The target was a translation elongation factor-like protein from a Marinimicrobia bacterium.

Target sequence: MKEEEIGYVSNFMGNISVVIIEMTSGTLETGDTVHFKGRTTDFSETVSSMQIDHESVDKVKKNDSLGLKVKNKVRKRDKVYKVVD

Starting minibinder sequence: MKSKKEQLKEVADEMIAFMKKNASSKELEKLVDELKEARESGNATAEIIQDLIENFVKLDPKYESDGIYFVKKLDKVESQ

Predicted complex (target, then binder):
């Protein structure tokens, strides 16, 4: 399994299970698999939808700040990897 | 030019206006009152503002994108 680091968690909205990700490299698209890794975090999820501001988007890139719904808890500064096989 | 404290007050004010416009129940109106009280007492920290918008969105999920919008504004203020 190969992974590329693409960003980090800047915030987590725990009551609605939305993570805020800051993109630092690469791209991310709906359908990609992301791997969250940190001190207490180690899980992967398939990207089902992403939001920038008030709009749903299918693709994000370096310097974008996006919201993504997740099924597990994350913490600030957890790293975000894209699985690239 | 603006301090972080002033920017947080502006975010709180924008959020109060949003929540007042869209609160459709007494439970949601109580959240508006909580935010107003925090704003007036000087206790509107980023943590409190985020907690209140998350609770608002939890009670009325159609505003999820608005909740994300406000949290991103908070993050931007806190990162400066």
């Amino acid at each position: 399994m190969k992974e590329e680091e693409i960003g980090y968690v800047s915030n987590f909205m725990g009551n609605i299970s939305v993570v805020i990700i800051e993109m630092t490299s690469g791209t991310l698209e709906t359908g990609d698999t992301v791997h969250f890794k940190g001190r207490t975090t180690d899980f992967s999820e398939t990207v089902s939808s992403m939001q920038i501001d008030h709009e749903s988007v299918d693709k994000v890139k370096k310097n974008d700040s996006l919201g993504l719904k997740v099924k597990n808890k994350v913490r600030k500064r957890d790293k975000v990897y894209k699985v690239v096989d | 030019m603006k301090s972080k404290k002033e920017q947080l007050k502006e975010v709180a004010d924008e959020m109060i206006a949003f929540m007042k416009k869209n609160a459709s129940s007494k439970e949601l109106e109580k959240l508006v009152d909580e935010l107003k009280e925090a704003r007036e007492s000087g206790n509107a920290t980023a943590e409190i503002i985020q907690d209140l918008i998350e609770n608002f969105v939890k009670l009325d999920p159609k505003y999820e994108s608005d909740g994300i919008y406000f949290v991103k504004k908070l993050d931007k203020v806190e990162s400066q």

All structures and binding effects described here were computed rather than measured, and may be mistaken.

Round 1 introduced Asp51Thr, Glu54Lys and Ile68Phe into the binder. On helix 3, Asp51 grazed target Asn15, while Glu54 lay against target Met13 and Asn15 and hydrogen-bonded to the loop backbone at Gly14 and Asn15. Ile68, on helix 4, rested on target Val18 and Gln51. The combination was predicted to be strongly deleterious. No reliable pose emerged; lysine's inability to accept hydrogen bonds as glutamate did was one possible cause.

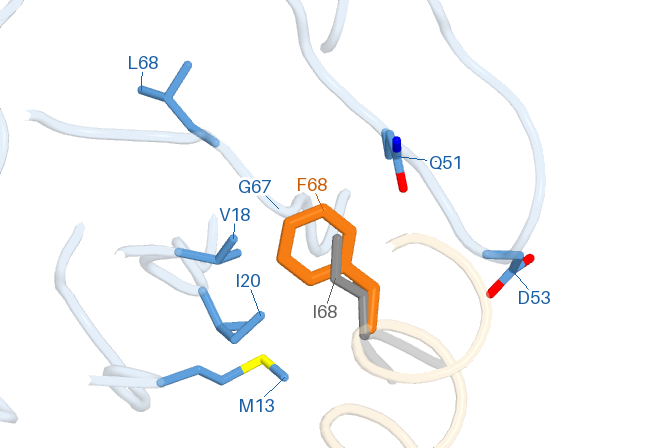
Ile68Phe overlaid on the earlier pose near target Val18 and Gln51, with the old side chain gray, the new one orange and target residues blue. Throughout, dashed lines are the polar contacts of just the one model drawn; the discussion ignores those that don't recur across predictions.

Round 2 applied Lys30Glu, Ile53Met and Ser65Pro to the starting design. Of the original residues, only Ser65 on helix 4 steadily touched the target, at His54. This set was predicted to be highly deleterious. Pro65 met both Gln51 and His54 of the target, so the contacts did not explain the loss. Proline lacks a backbone amide hydrogen and may have strained the helix.

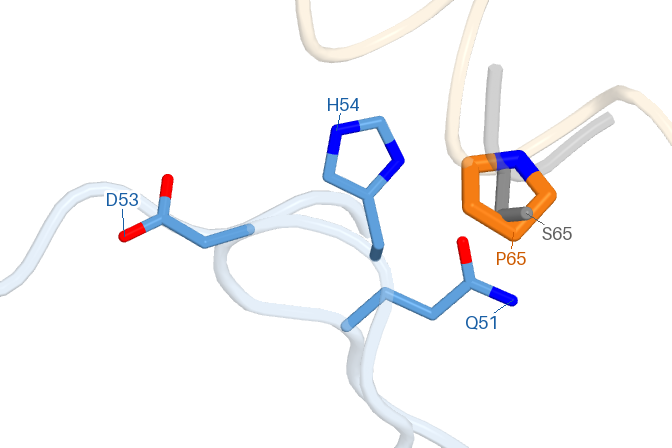
Ser65Pro beside target Gln51, Asp53 and His54.

Round 3 combined Glu54Arg, Ile68Leu and Val71Glu. Glu54 had held the target's loop, Ile68 had covered its Val18 and Gln51, and Val71 on helix 4 had met its Asn11 and Met13. The predicted effect was deleterious. The binder adopted a different pose in which none of the new residues made steady contact, perhaps because the altered charges suited the original site poorly.

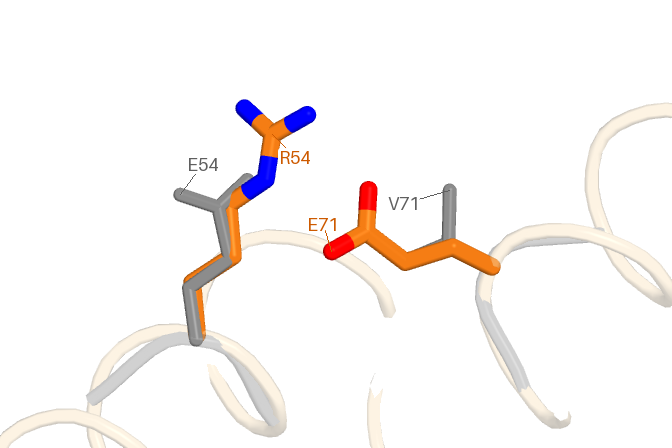
Glu54Arg and Val71Glu, with the earlier binder overlaid on the variant's pose.

In round 4, Glu54Tyr and Val71Met replaced two neighbors of target Met13, and Asp75Leu replaced a helix 4 residue hydrogen-bonded to target Asn11. Together they were predicted to be severely deleterious. The binder could not be placed with confidence, plausibly because two hydrogen-bonding carboxylates had given way to larger, less polar groups.

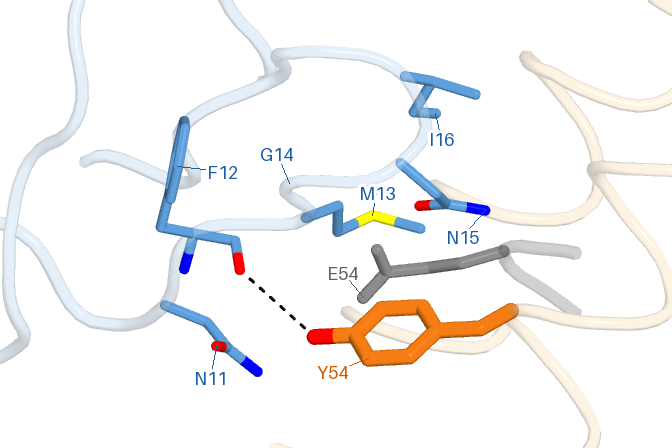
Glu54Tyr near target Met13, Gly14 and Asn15.

Round 5 altered helix 4 with Glu64Asp, Ser65His and Tyr69Val. Glu64 had formed a salt bridge with target Lys69, and the other two had leaned on target His54. The change was predicted to be deleterious. Yet Asp64 kept the bridge, His65 hydrogen-bonded to target Gln51 and Ser56, and Val69 touched target Asp53 and His54. These contacts offered no clear reason for the decline.

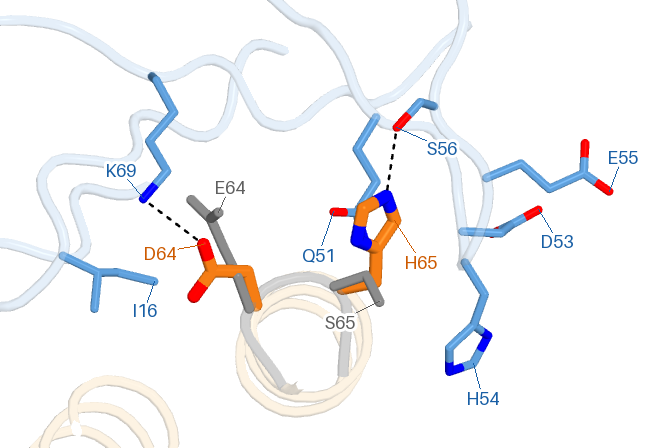
Ser65His and Glu64Asp with target Gln51, His54, Ser56 and Lys69.

Round 6 paired Asp66Gln with Lys72Glu, both on helix 4. Asp66 had touched target His54. Lys72 had lain across target Ile20 and Ser65, bonding to that serine's backbone and forming a salt bridge with target Asp53. The pair was predicted to be strongly deleterious. Gln66 only brushed His54, and Glu72 still reached Ile20 but put a negative charge near Asp53, probably turning attraction into repulsion.

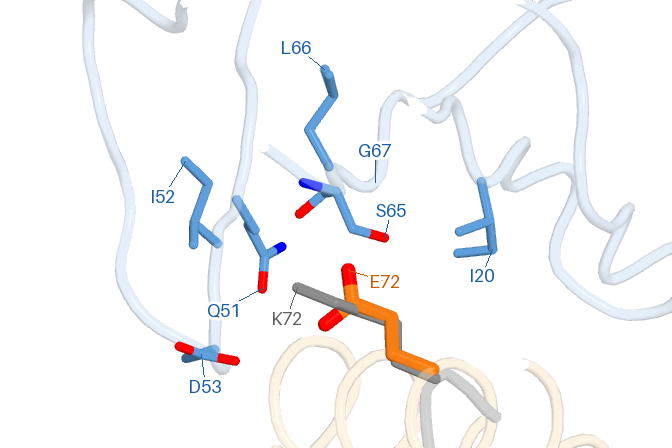
Lys72Glu among target Ile20, Asp53 and Ser65.

Round 7 brought Glu54Asp, Glu64Ala and Tyr69Asn, at positions that had engaged the target's Gly14–Asn15 loop, Lys69 and His54, respectively. A large deleterious effect was predicted. Asp54 retained a hydrogen bond involving Asn15 but none to Gly14, Ala64 lost the salt bridge, and Asn69 hydrogen-bonded to His54. Aspartate may have been too short to stand in for glutamate, although its effect was not isolated.

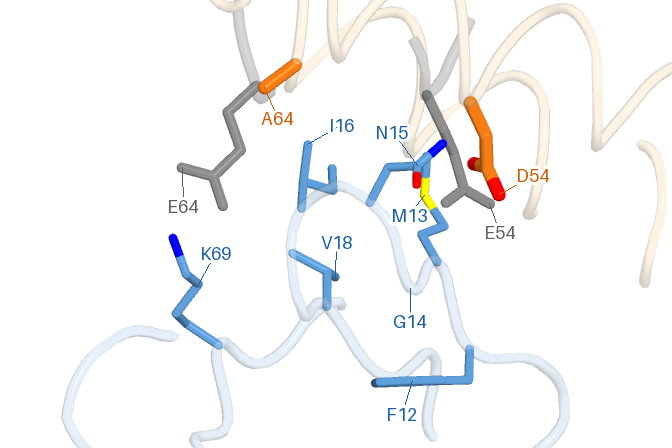
Glu54Asp and Glu64Ala near target Gly14, Asn15 and Lys69.

Round 8, still on the starting design, made Lys72Phe and Asp75Asn. Lys72 had spanned target Ile20, Asp53 and Ser65, and Asp75 had bonded to target Asn11. The pair was predicted to be beneficial, and this variant became the current lead. Phe72 nestled against target Ile20, Gln51, Ile52, Asp53, Ser65 and Leu66, while Asn75 hydrogen-bonded to target Ser10 as well as Asn11. Covering this partly nonpolar patch may have outweighed the lost salt bridge, though either substitution could have contributed.

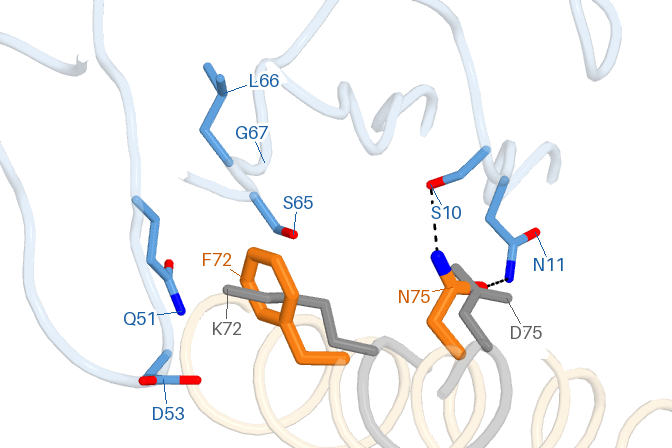
Lys72Phe and Asp75Asn with target Ser10, Asn11, Asp53 and Leu66.

Round 9 added Asp51Lys, Glu64Phe and Phe72Leu to the current lead. Asp51 had scarcely reached target Asn15, Glu64 had paired with target Lys69, and Phe72 had covered the patch around target Ile20. The result was predicted to be beneficial, and all three were carried forward in the current lead. Lys51 had no steady partner, Phe64 lay on target Ile16, Val18 and Lys69, and Leu72 contacted target Ile20, Ile52, Ser65 and Leu66. Leucine possibly fitted the patch more comfortably, but the credit could not be divided.

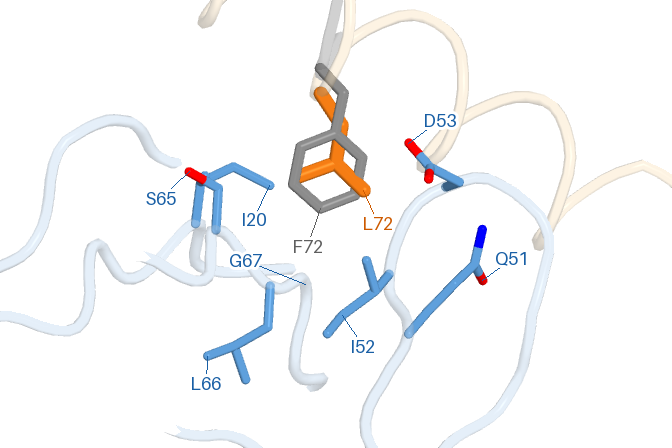
Phe72Leu beside target Ile20, Ile52, Ser65 and Leu66.

Round 10 tested Lys30Glu, Ala44Ile and Phe64Glu. Lys30 on helix 2 and Ala44 in a loop had no lasting target contacts, whereas Phe64 had covered target Ile16, Val18 and Lys69. The set was predicted to be neutral and was not kept. Glu64 restored the salt bridge, and the other two still had no steady partner. Charge pairing and nonpolar packing thus seemed comparable at position 64, suggesting that the previous gain owed more to position 72 or 51.

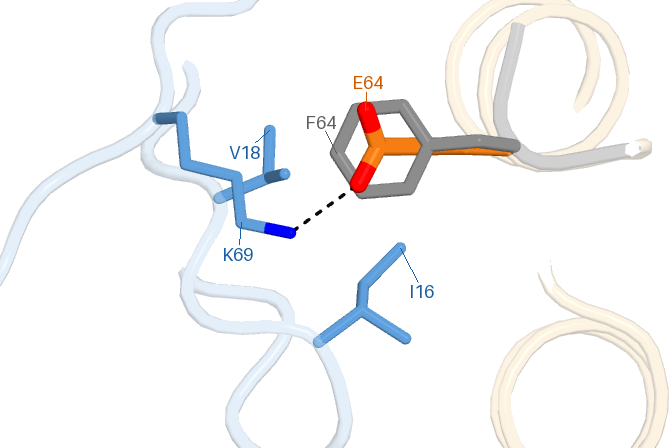
Phe64Glu facing target Ile16, Val18 and Lys69.

Round 11 made Glu54Arg, Asp66Val and Leu72Asp. In the current lead, Glu54 gripped the target's loop, Asp66 hydrogen-bonded to its His54, and Leu72 covered its Ile20 patch. The trio was predicted to be highly deleterious. No dependable pose was found. Asp72 may have been repelled by target Asp53, as proposed for Glu72, while Arg54 could not have supplied glutamate's hydrogen-bond acceptors.

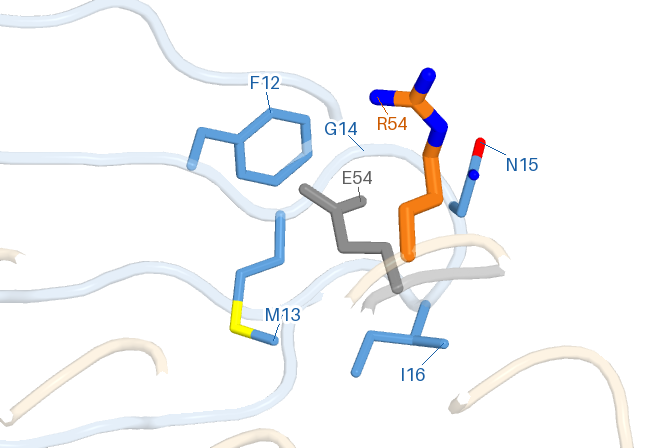
Glu54Arg overlaid on the earlier pose near target Met13, Gly14 and Asn15.

Round 12 introduced Glu54Ser, Ile68Leu and Tyr69Leu. Glu54 had bonded to the target's loop, Ile68 had met its Val18 and Gln51, and Tyr69 its Asp53 and His54. The prediction was a strongly deleterious change. Ser54 only skimmed the loop, Leu68 traded Val18 for target Gly67, and Leu69 kept tyrosine's partners. Binder Gln50 also lost its bond to the backbone of target Phe12, so a loosened helix 3 was a plausible cause.

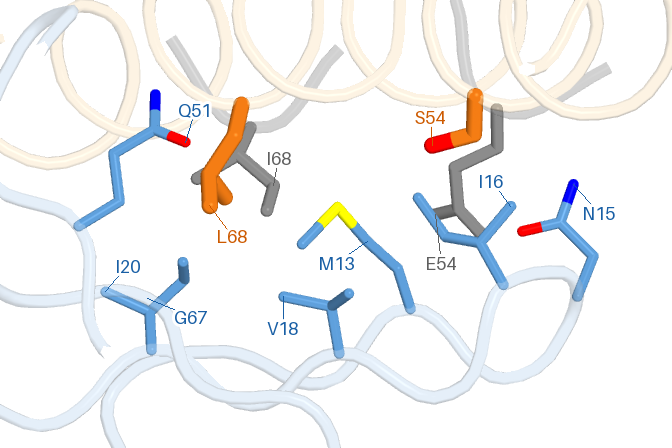
Ile68Leu and Glu54Ser with target Asn15, Val18, Gln51 and Gly67.

Round 13 joined Glu54Leu, at the loop-binding position, with Ser65Gln, where the binder's serine had hydrogen-bonded to target Gln51. These were predicted to be severely deleterious. Gln65 kept a backbone bond with Gln51 and reached target Ser56. Leu54 rested on target Met13 and Ile16 without hydrogen bonds, and binder Gln50 and Asn55 lost theirs to target Phe12 and Asn15. Nonpolar contact apparently could not replace this polar network.

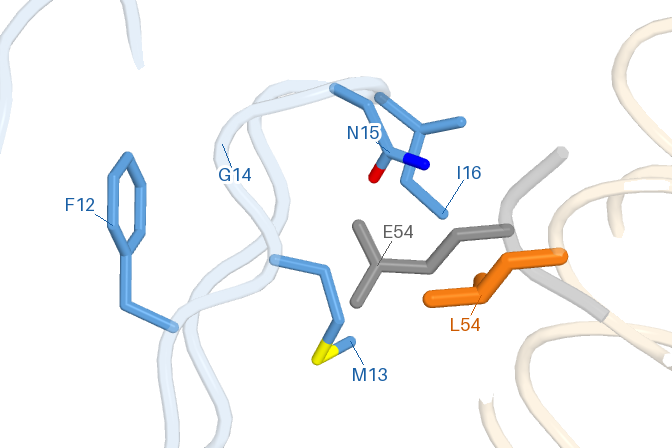
Glu54Leu beside target Met13, Asn15 and Ile16.

Round 14 tried Gly67Asp and Leu72Phe on helix 4. Gly67 had lightly touched target Met13, and Leu72 had occupied the target's Ile20 patch. The effect was predicted to be strongly deleterious, and the binder's placement became uncertain. Because Phe72 had been accommodated in round 8, suspicion fell on Asp67, which added bulk and charge close to a nonpolar methionine.

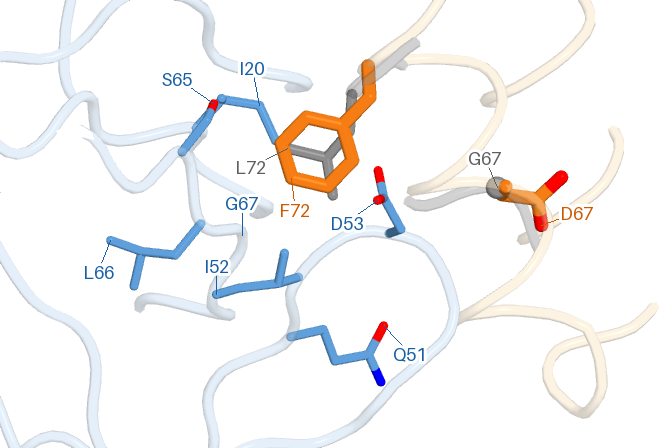
Leu72Phe and Gly67Asp, shown with target Ile20, Ile52 and Leu66.

Round 15 comprised Gln50Leu, Ile68Met and Val71Gln. Gln50 on helix 3 had hydrogen-bonded to target Asn11 and the Phe12 backbone, Ile68 had contacted target Val18 and Gln51, and Val71 had covered target Met13 and Ile20. Their joint effect was predicted to be highly deleterious. With no trustworthy pose, the cause remained open, but leucine could not form glutamine's side-chain bonds, and Gln71 would have brought a polar group to a nonpolar surface.

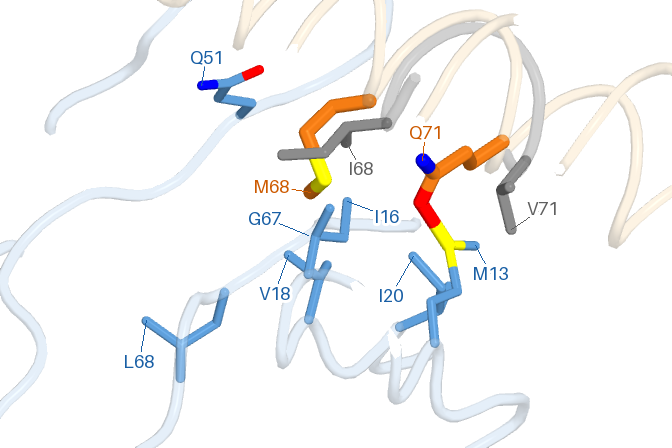
Ile68Met and Val71Gln near target Met13, Val18 and Ile20.

Round 16 made Ala23Pro, Phe64Glu and Leu72Lys. Ala23 sat in a loop without steady target contact, Phe64 lay on target Ile16, Val18 and Lys69, and Leu72 on the target's Ile20 patch. The combination was predicted to be strongly deleterious. Glu64 and Lys72 regained their salt bridges, but Lys72 did not retain leucine's contacts with target Ile20, Ile52 and Leu66. Since Phe64Glu had belonged to a neutral set, losing Leu72 was the likelier cause, though the proline might also have mattered.

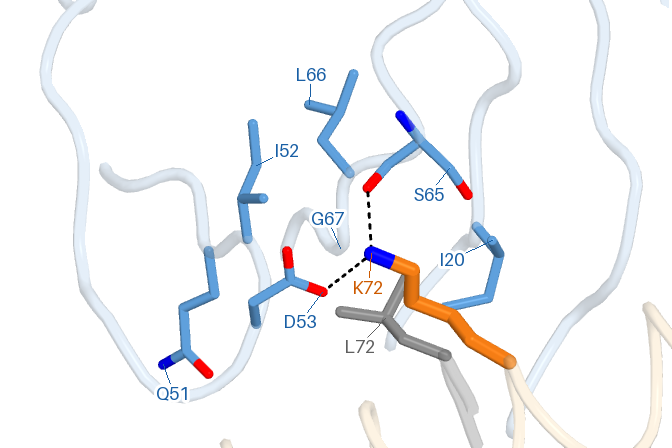
Leu72Lys among target Ile20, Ile52, Asp53 and Ser65.

The best design overall came from round 9. It carried Asp51Lys, Glu64Phe, Lys72Leu and Asp75Asn, together predicted to be strongly beneficial relative to the start, and its interface was modelled with confidence.

Final sequence: MKSKKEQLKEVADEMIAFMKKNASSKELEKLVDELKEARESGNATAEIIQKLIENFVKLDPKYFSDGIYFVLKLNKVESQ

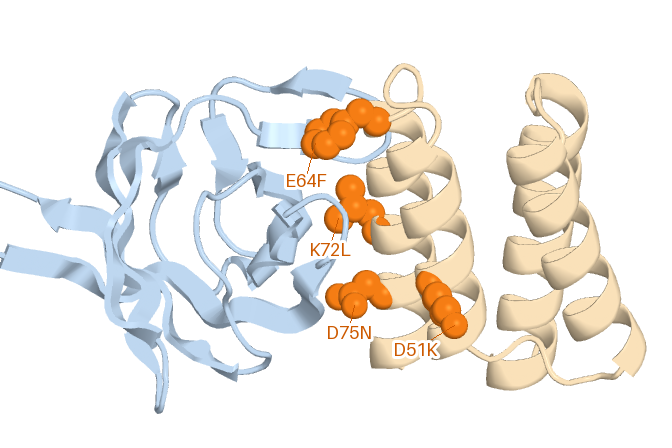
The final complex, with the target pale blue, the binder pale orange and side chains that differ from the start as orange spheres.

The predictions favored a binder with a polar helix 3 and a more nonpolar face on helix 4, although substitutions always came in groups, so individual roles were inferred. On helix 3, they favored Gln50 bonding to target Asn11 and Phe12, Glu54 to the backbone of target Gly14 and Asn15, and Asn55 to target Asn15, with Val57 against target Ile16. Every variant lacking Glu54 fared worse.

On helix 4, they favored Ile68, Val71 and a hydrophobic residue at 72, leucine in the best design, over the target strands bearing Met13, Val18, Ile20, Ile52 and Leu66. Around that core, binder Ser65, Asp66 and Tyr69 met target Gln51, Asp53 and His54, and the amide of Asn75 bonded to target Ser10, Asn11 and Glu22. Position 64 accepted either phenylalanine or glutamate. The predictions argued against charge at binder position 72, polar residues at 71, aspartate at 67 and proline at 65, and against giving up the hydrogen bonds of Glu54 for extra nonpolar contact.